User: The target is a DUF306 domain-containing protein from Aeromonadaceae.

Target sequence: MSFLQIELTQGNINQGHFYLQDCHHFFPAACLGGKNKSLAGVSVSVMFDGTGESVETDIDATKRLFRGARGQSKRFLSFFNCKAGDTIYIQQDVSGNYRVSTRKPQ

Starting minibinder: DEEEFLSEGGFMEYQERLAEKFAKAKEEYLKQGYSEEEFEKFIDAYYEGDISFEELVEILGKISPILAKLLLQ

The predicted pose of the binder on its target:
């Protein structure tokens, strides 16, 4: 299975998010929304390792973010004590849900 | 438009500069005695796409002109 590999920046740590680089190739086109909430795409289910939290959100393709996941992302990054330069991974599981983790998928 | 991106490097540079401006604006907001939770609600609204960057600057600038200057520099 394919996955996104994301290297965290200091801005990501400070603001509690991470950029979905290459999102146009990884996520379904219908889920790639615009920069305004009124232009949101179809939501996907995102699960965070460690905290066990889930969120339904589209992708803001302009900012390259899960639009509705900032709170969950903050808690995920805090749970693993992530720092700038650390790597996280996103993979679609067998159920079609997306999983965010600190361990490289097989 | 400050949300326009030219390349992968330009996107990352723009977003990192913006994150730095938000951190400085937060520091000033707290220094003036306002709440962290309130500031984070404004930033949430921006990231979720409820408001534009220009609207964020206007909102914060009405609270303190220094905040608008920090965001626009």
């Amino acid at each position: 299975m394919s996955f996104l590999q994301i290297e965290l920046t200091q801005g990501n740590i400070n603001q509690g998010h991470f950029y979905l680089q290459d999102c146009h190739h990884f996520f379904p086109a219908a889920c790639l929304g615009g920069k305004n909430k009124s232009l949101a795409g179809v939501s996907v289910s995102v699960m965070f390792d460690g905290t066990g939290e889930s969120v339904e959100t589209d992708i803001d393709a302009t900012k390259r973010l899960f639009r509705g996941a900032r709170g969950q992302s903050k808690r995920f990054l805090s749970f693993f004590n992530c720092k700038a330069g650390d790597t996280i991974y996103i993979q679609q599981d067998v159920s079609g849900n997306y999983r965010v983790s600190t361990r490289k998928p097989q | 438009d400050e949300e326009e991106f030219l390349s992968e490097g330009g996107f990352m540079e723009y977003q990192e500069r913006l994150a730095e401006k938000f951190a400085k604006a937060k520091e000033e907001y707290l220094k003036q005695g306002y709440s962290e939770e309130e500031f984070e609600k404004f930033i949430d609204a921006y990231y979720e796409g409820d408001i534009s960057f220009e609207e964020l600057v206007e909102i914060l600038g009405k609270i303190s002109p220094i905040l608008a200057k920090l965001l626009l520099q």

All structures and binding changes here come from a computational model that scores predicted interfaces, not from measurements.

What does p.Ile43Trp do to the binder?

Model: Predicted binding is much weaker. Ile43, in helix 3, rests against the target's Arg70, whereas tryptophan lies against the target's Gln15. The binder's Glu16 and Ala19 also lose hydrogen bonds, suggesting that the bulky ring disturbs the fit.

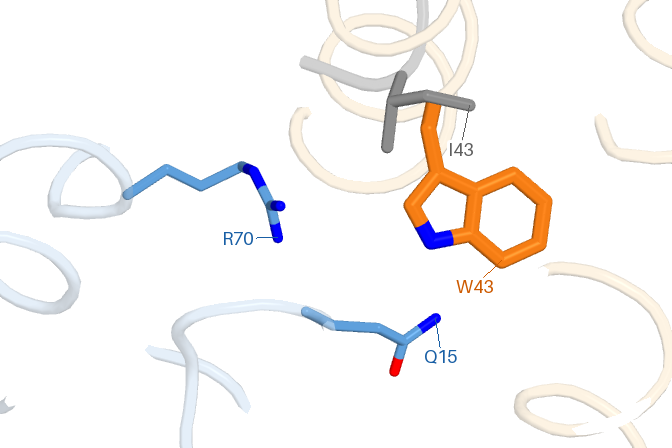
The p.Ile43Trp site with target Gln15 and Arg70, showing the old side chain in gray, the new in orange and target residues in blue. Dashes in these pictures mark polar contacts in a single prediction; only those that persist from model to model count as bonds in the text.

User: What about p.Phe22Leu?

Model: It scores about level with the baseline, still the starting design. Both side chains touch the target's Gln15 from helix 2, so an aromatic ring seems unnecessary. Phe22 stays.

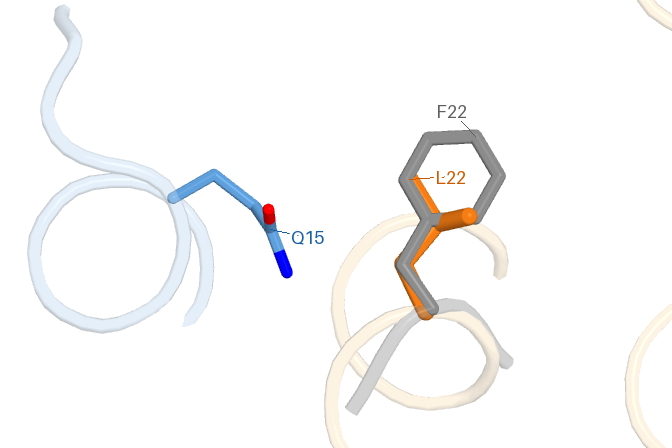
The p.Phe22Leu substitution beside target Gln15.

User: And p.Phe5Val + p.Glu16Lys?

Model: The modelled interaction gets weaker. Position 5 has no lasting target contact either way. Glu16, in helix 2, hydrogen-bonds to the target's Thr9, Tyr19 and Gly11 backbone, and lysine keeps none of this. Replacing an acceptor with a positively charged donor is the likelier cause, though the substitutions are not separated.

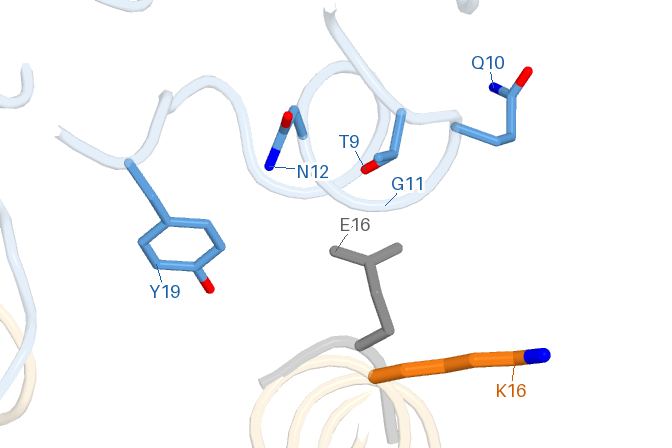
The p.Glu16Lys substitution near target Thr9, Gly11 and Tyr19.

User: How does p.Glu48Thr fare?

Model: It scores far below the baseline. Glu48, in helix 3, forms a salt bridge with the target's Lys37 and leans on its Arg67. Threonine touches the target's Arg70 instead, and is probably a poor substitute for a long acid among these basic residues.

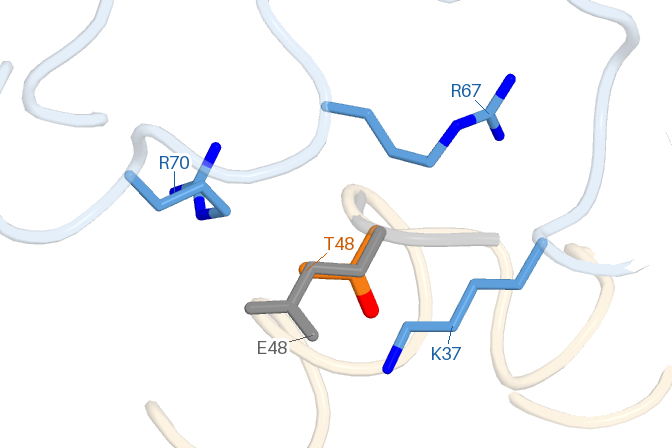
The p.Glu48Thr substitution with target Lys37, Arg67 and Arg70.

User: What happens with p.Glu48His?

Model: This variant is expected to be a much weaker binder. Histidine only grazes the target's Lys37, Arg67 and Arg70, and the binder shifts position. A polar ring apparently cannot replace the negative charge.

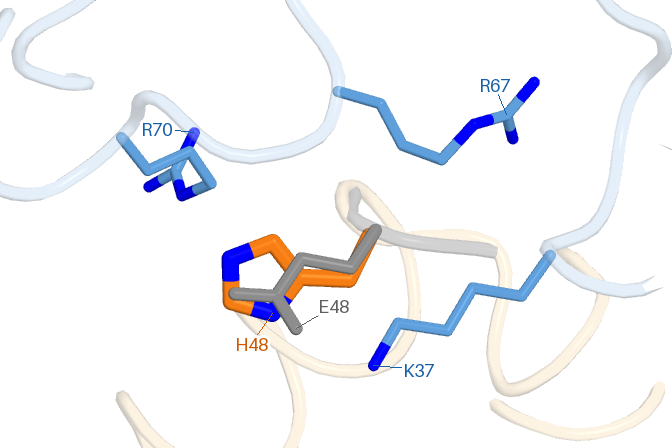
The p.Glu48His substitution with target Lys37, Arg67 and Arg70.

User: What does p.Tyr46Glu do?

Model: Predicted binding is far weaker. Tyr46, in helix 3, lies against the target's Lys63. Glutamate makes a backbone-mediated hydrogen bond with that residue but no salt bridge. The lysine's hydrocarbon stem may be better served by a ring than by an opposite charge.

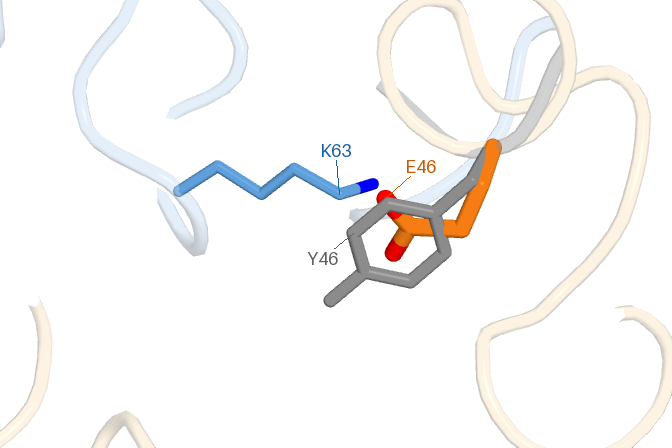
The p.Tyr46Glu substitution beside target Lys63.

User: And p.Met12Gly + p.Glu16Asn?

Model: The pair is greatly inferior by the score. Glycine gives up Met12's packing on the target's Tyr19, while asparagine retains only the hydrogen bond to the target's Thr9. Glycine may also loosen helix 2, and either substitution could be responsible.

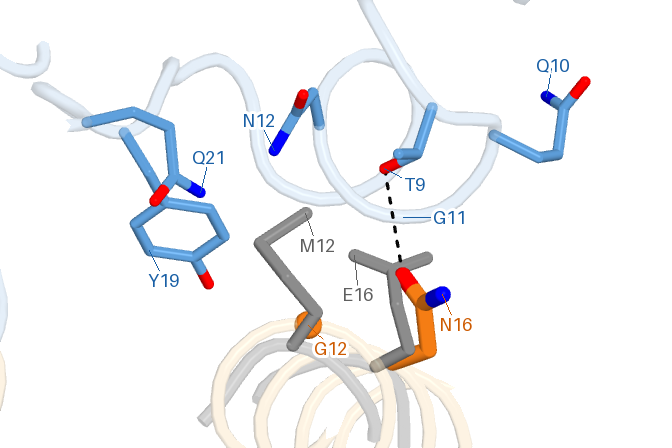
The p.Met12Gly + p.Glu16Asn substitutions near target Thr9, Gly11 and Tyr19.

User: What about p.Glu48Ser?

Model: The modelled interaction gets much weaker. Serine hardly reaches the target's Lys37 or Arg67, so the salt bridge goes, as does the backbone hydrogen bond between binder Gly49 and target Lys37. Like threonine and histidine, it points to a need for glutamate's charge, reach or both.

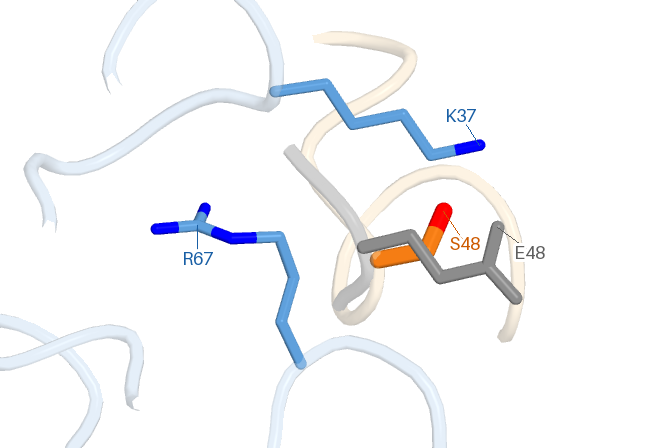
The p.Glu48Ser substitution with target Lys37 and Arg67.

User: How does p.Glu16Tyr + p.Tyr46Gln compare?

Model: It scores far below the baseline. The variant cannot be placed reliably on the target, so its contacts are unknown. It removes both Glu16's hydrogen-bonding carboxylate and the ring against the target's Lys63, and either loss might matter.

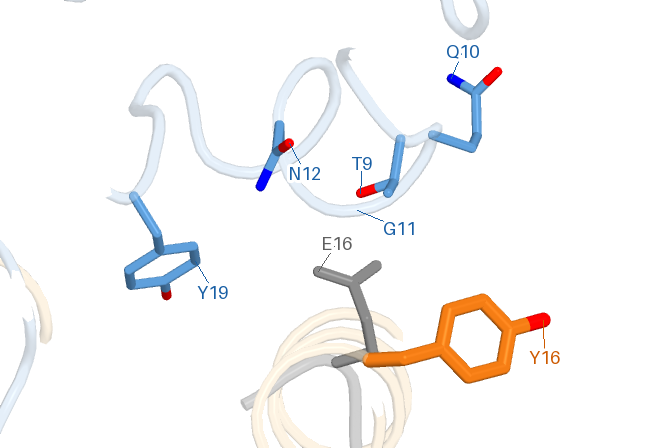
The p.Glu16Tyr site near target Thr9, Gly11 and Tyr19.

User: And p.Asp1Ser + p.Tyr47Glu?

Model: Predicted binding is weaker. Position 1 stays clear of the target. Tyr47, in helix 3, nestles among the target's Gln15, His17, Leu65 and Arg70 and hydrogen-bonds to His17. Glutamate keeps that bond and the Leu65 contact, and forms a salt bridge with Arg70. The ring's broader packing is probably worth more, although this pair does not isolate it.

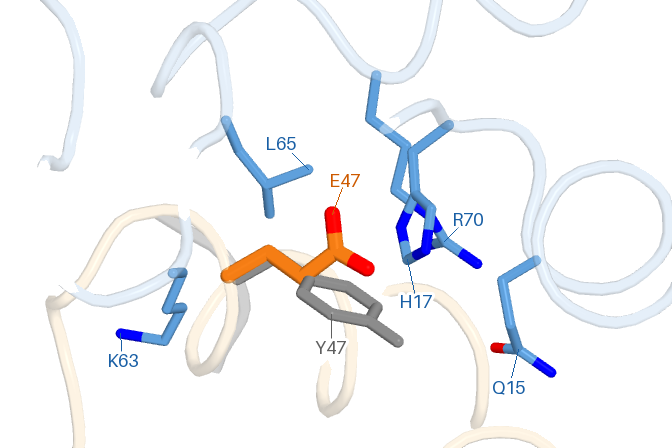
The p.Tyr47Glu substitution among target Gln15, His17, Leu65 and Arg70.

User: What does p.Gly9Met do?

Model: It scores above the starting design and becomes the baseline. Neither residue holds a contact with the target, so the interface does not explain the gain. Methionine favors helices more than glycine does and may steady helix 1.

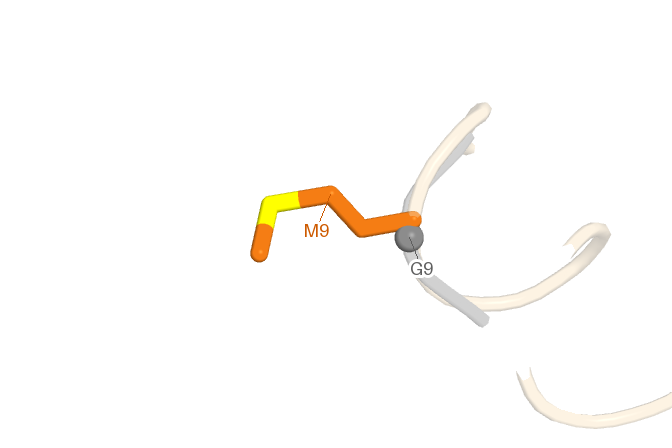
The p.Gly9Met substitution, with no target residue close enough to draw.

User: What about p.Phe11Pro + p.Ala23Glu?

Model: The modelled interaction gets stronger, and both substitutions join Met9 in the baseline. Phe11 lies against the target's Tyr19, Lys63 and Arg64, whereas proline just brushes its Thr62 and Arg64. Further along helix 2, Ala23 scarcely reaches the target's Asn14 and Gln15, but glutamate packs against the first and hydrogen-bonds to the second.

The binder's Glu16 also gains packing on target Tyr19, while its Glu8 loses a salt bridge to target Arg64. Glutamate's reach could help, as could proline's fit near the start of a helix, so neither gets sole credit.

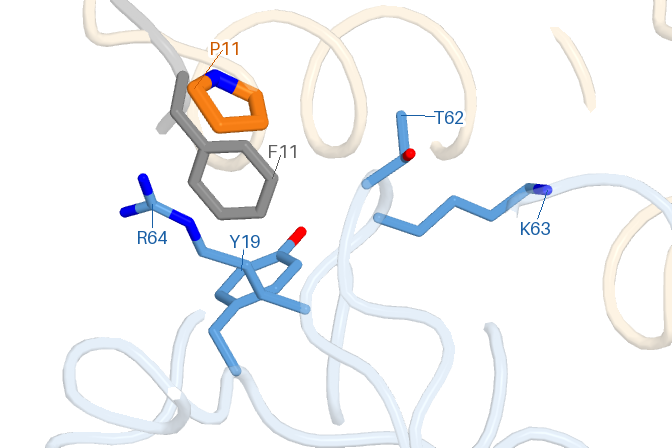
The p.Phe11Pro substitution near target Tyr19, Thr62, Lys63 and Arg64.

User: And p.Glu3Asp + p.Met12Glu + p.Gln15Gly + p.Arg17Leu?

Model: This variant is expected to be a stronger binder, and the whole set is carried forward. Asp3, in helix 1, forms a salt bridge with the target's Lys35 that Glu3 lacks, and the binder's Glu2 joins in. Glu12 keeps methionine's packing on the target's Tyr19 and adds a hydrogen bond to its Gln21.

Glycine at binder position 15 largely gives up glutamine's contacts with target Tyr19 and Lys63, and position 17 remains off the interface. Binder Leu6 and Pro11 now rest on target Thr62 and Lys63, respectively. The new polar pairings plausibly help, but individual contributions are unresolved.

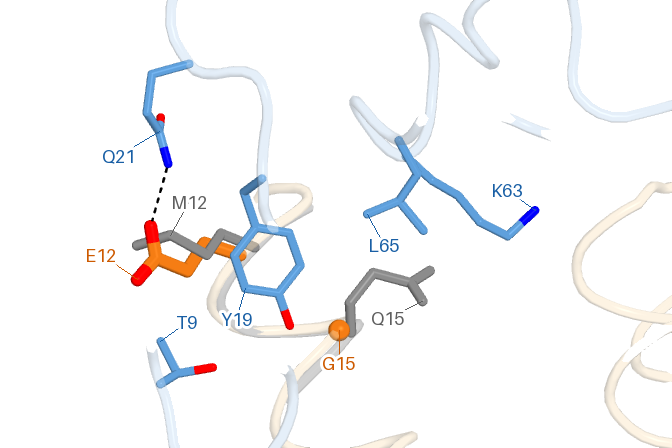
The p.Met12Glu + p.Gln15Gly substitutions near target Tyr19, Gln21 and Lys63.

User: How does p.Glu8Arg + p.Ile59Gln + p.Lys62Ala + p.Lys69Ile fare?

Model: Predicted binding is essentially unchanged, and the baseline stays. These binder positions, in helices 1, 4 and 5, make no persistent target contact before or after, which fits the result.

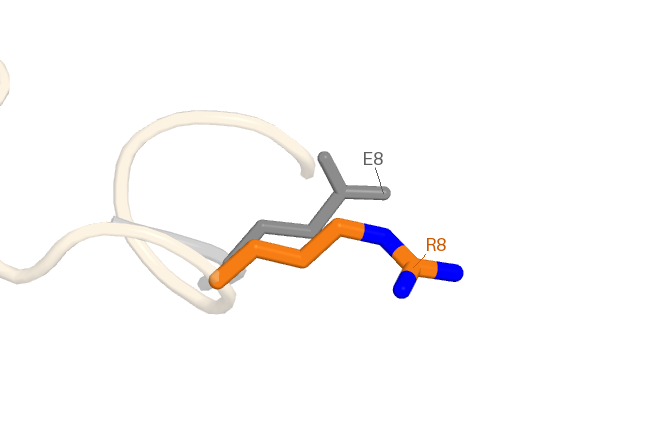
The p.Glu8Arg substitution, with no target residue near enough to show.

User: What happens with p.Ala19Gly + p.Glu48Arg?

Model: It is far inferior by the score, and no dependable binding arrangement emerges. In the baseline, Ala19 sits against the target's Gly11, and Glu48 has a backbone-mediated hydrogen bond with the target's Arg67 rather than its earlier salt bridge. Arginine may be repelled by this basic patch, but glycine's loss of packing and helix support could also contribute.

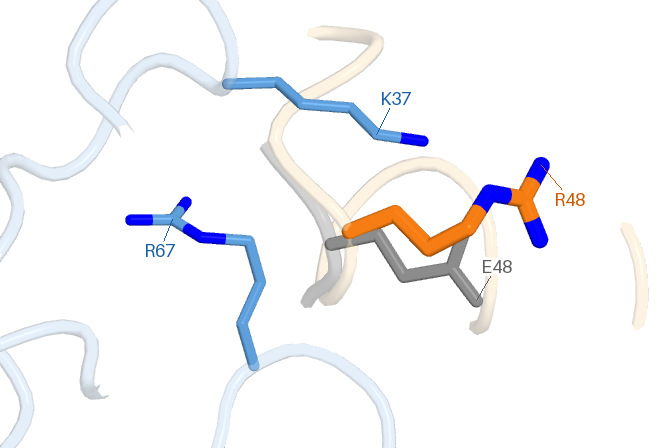
The p.Glu48Arg substitution laid onto the baseline's pose, with target Lys37 and Arg67.

User: And p.Glu16Asp + p.Glu40Tyr?

Model: The pair scores below the baseline. Aspartate still hydrogen-bonds to the target's Thr9 and Tyr19 but, being shorter, misses its Gly11 backbone. In helix 3, tyrosine trades Glu40's salt bridges with the target's Arg70 and Lys74 for packing on Arg70. The binder's Tyr47 also loses its hydrogen bond to target His17. Either substitution could account for the drop.

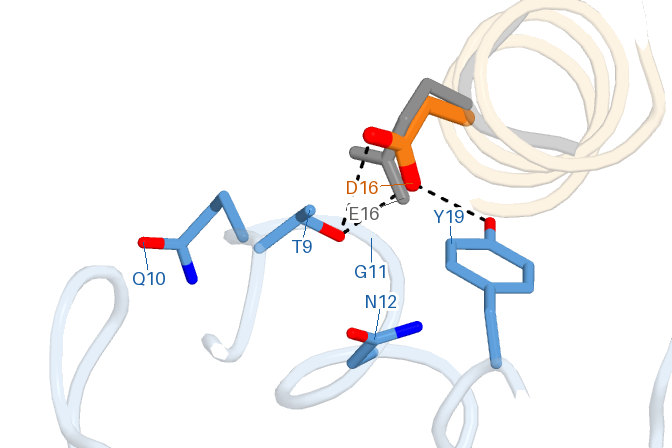
The p.Glu16Asp substitution near target Thr9, Gly11 and Tyr19.

User: Which design comes out best, and what does this target want?

Model: The best carries p.Glu3Asp + p.Gly9Met + p.Phe11Pro + p.Met12Glu + p.Gln15Gly + p.Arg17Leu + p.Ala23Glu. It scores far above the start, with a confidently predicted interface.

Final sequence: DEDEFLSEMGPEEYGELLAEKFEKAKEEYLKQGYSEEEFEKFIDAYYEGDISFEELVEILGKISPILAKLLLQ

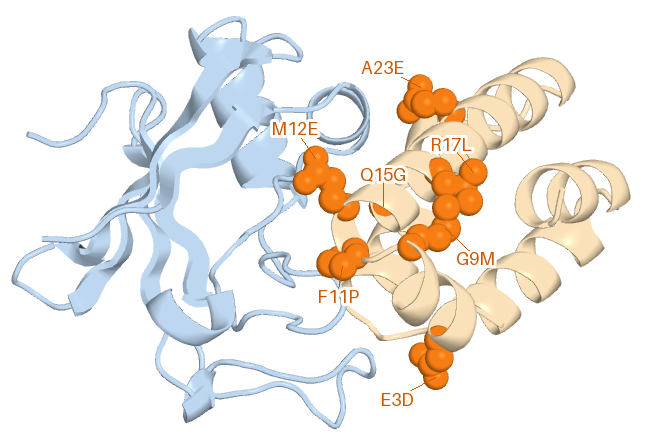
The final complex, with the target in pale blue, the binder in pale orange and side chains that differ from the start as orange spheres.

The predictions favor acidic binder residues facing the target's basic ones: Glu2 and Asp3 at Lys35, Glu40 at Arg70 and Lys74, Asp44 at Arg70, Asp50 at Lys37, and Glu48 near Arg67. Of these, only Glu48 is tested alone, and every replacement scores far lower.

In helix 3, they also favor a moderately sized hydrophobic residue at 43 and tyrosines at 46 and 47, the first against target Lys63 and the second beside target His17 and Leu65. Helix 2 appears to want glutamate at 16 for target Thr9, Gly11 and Tyr19, and at 12 and 23 for target Gln21 and Gln15, though that evidence comes from combined substitutions. Binder position 22 accepts phenylalanine or leucine, and methionine is preferred to glycine at 9.

The predictions argue against tryptophan at 43, neutral or positive residues at 48, and trading the helix 3 tyrosines for acids merely because a positive charge is nearby.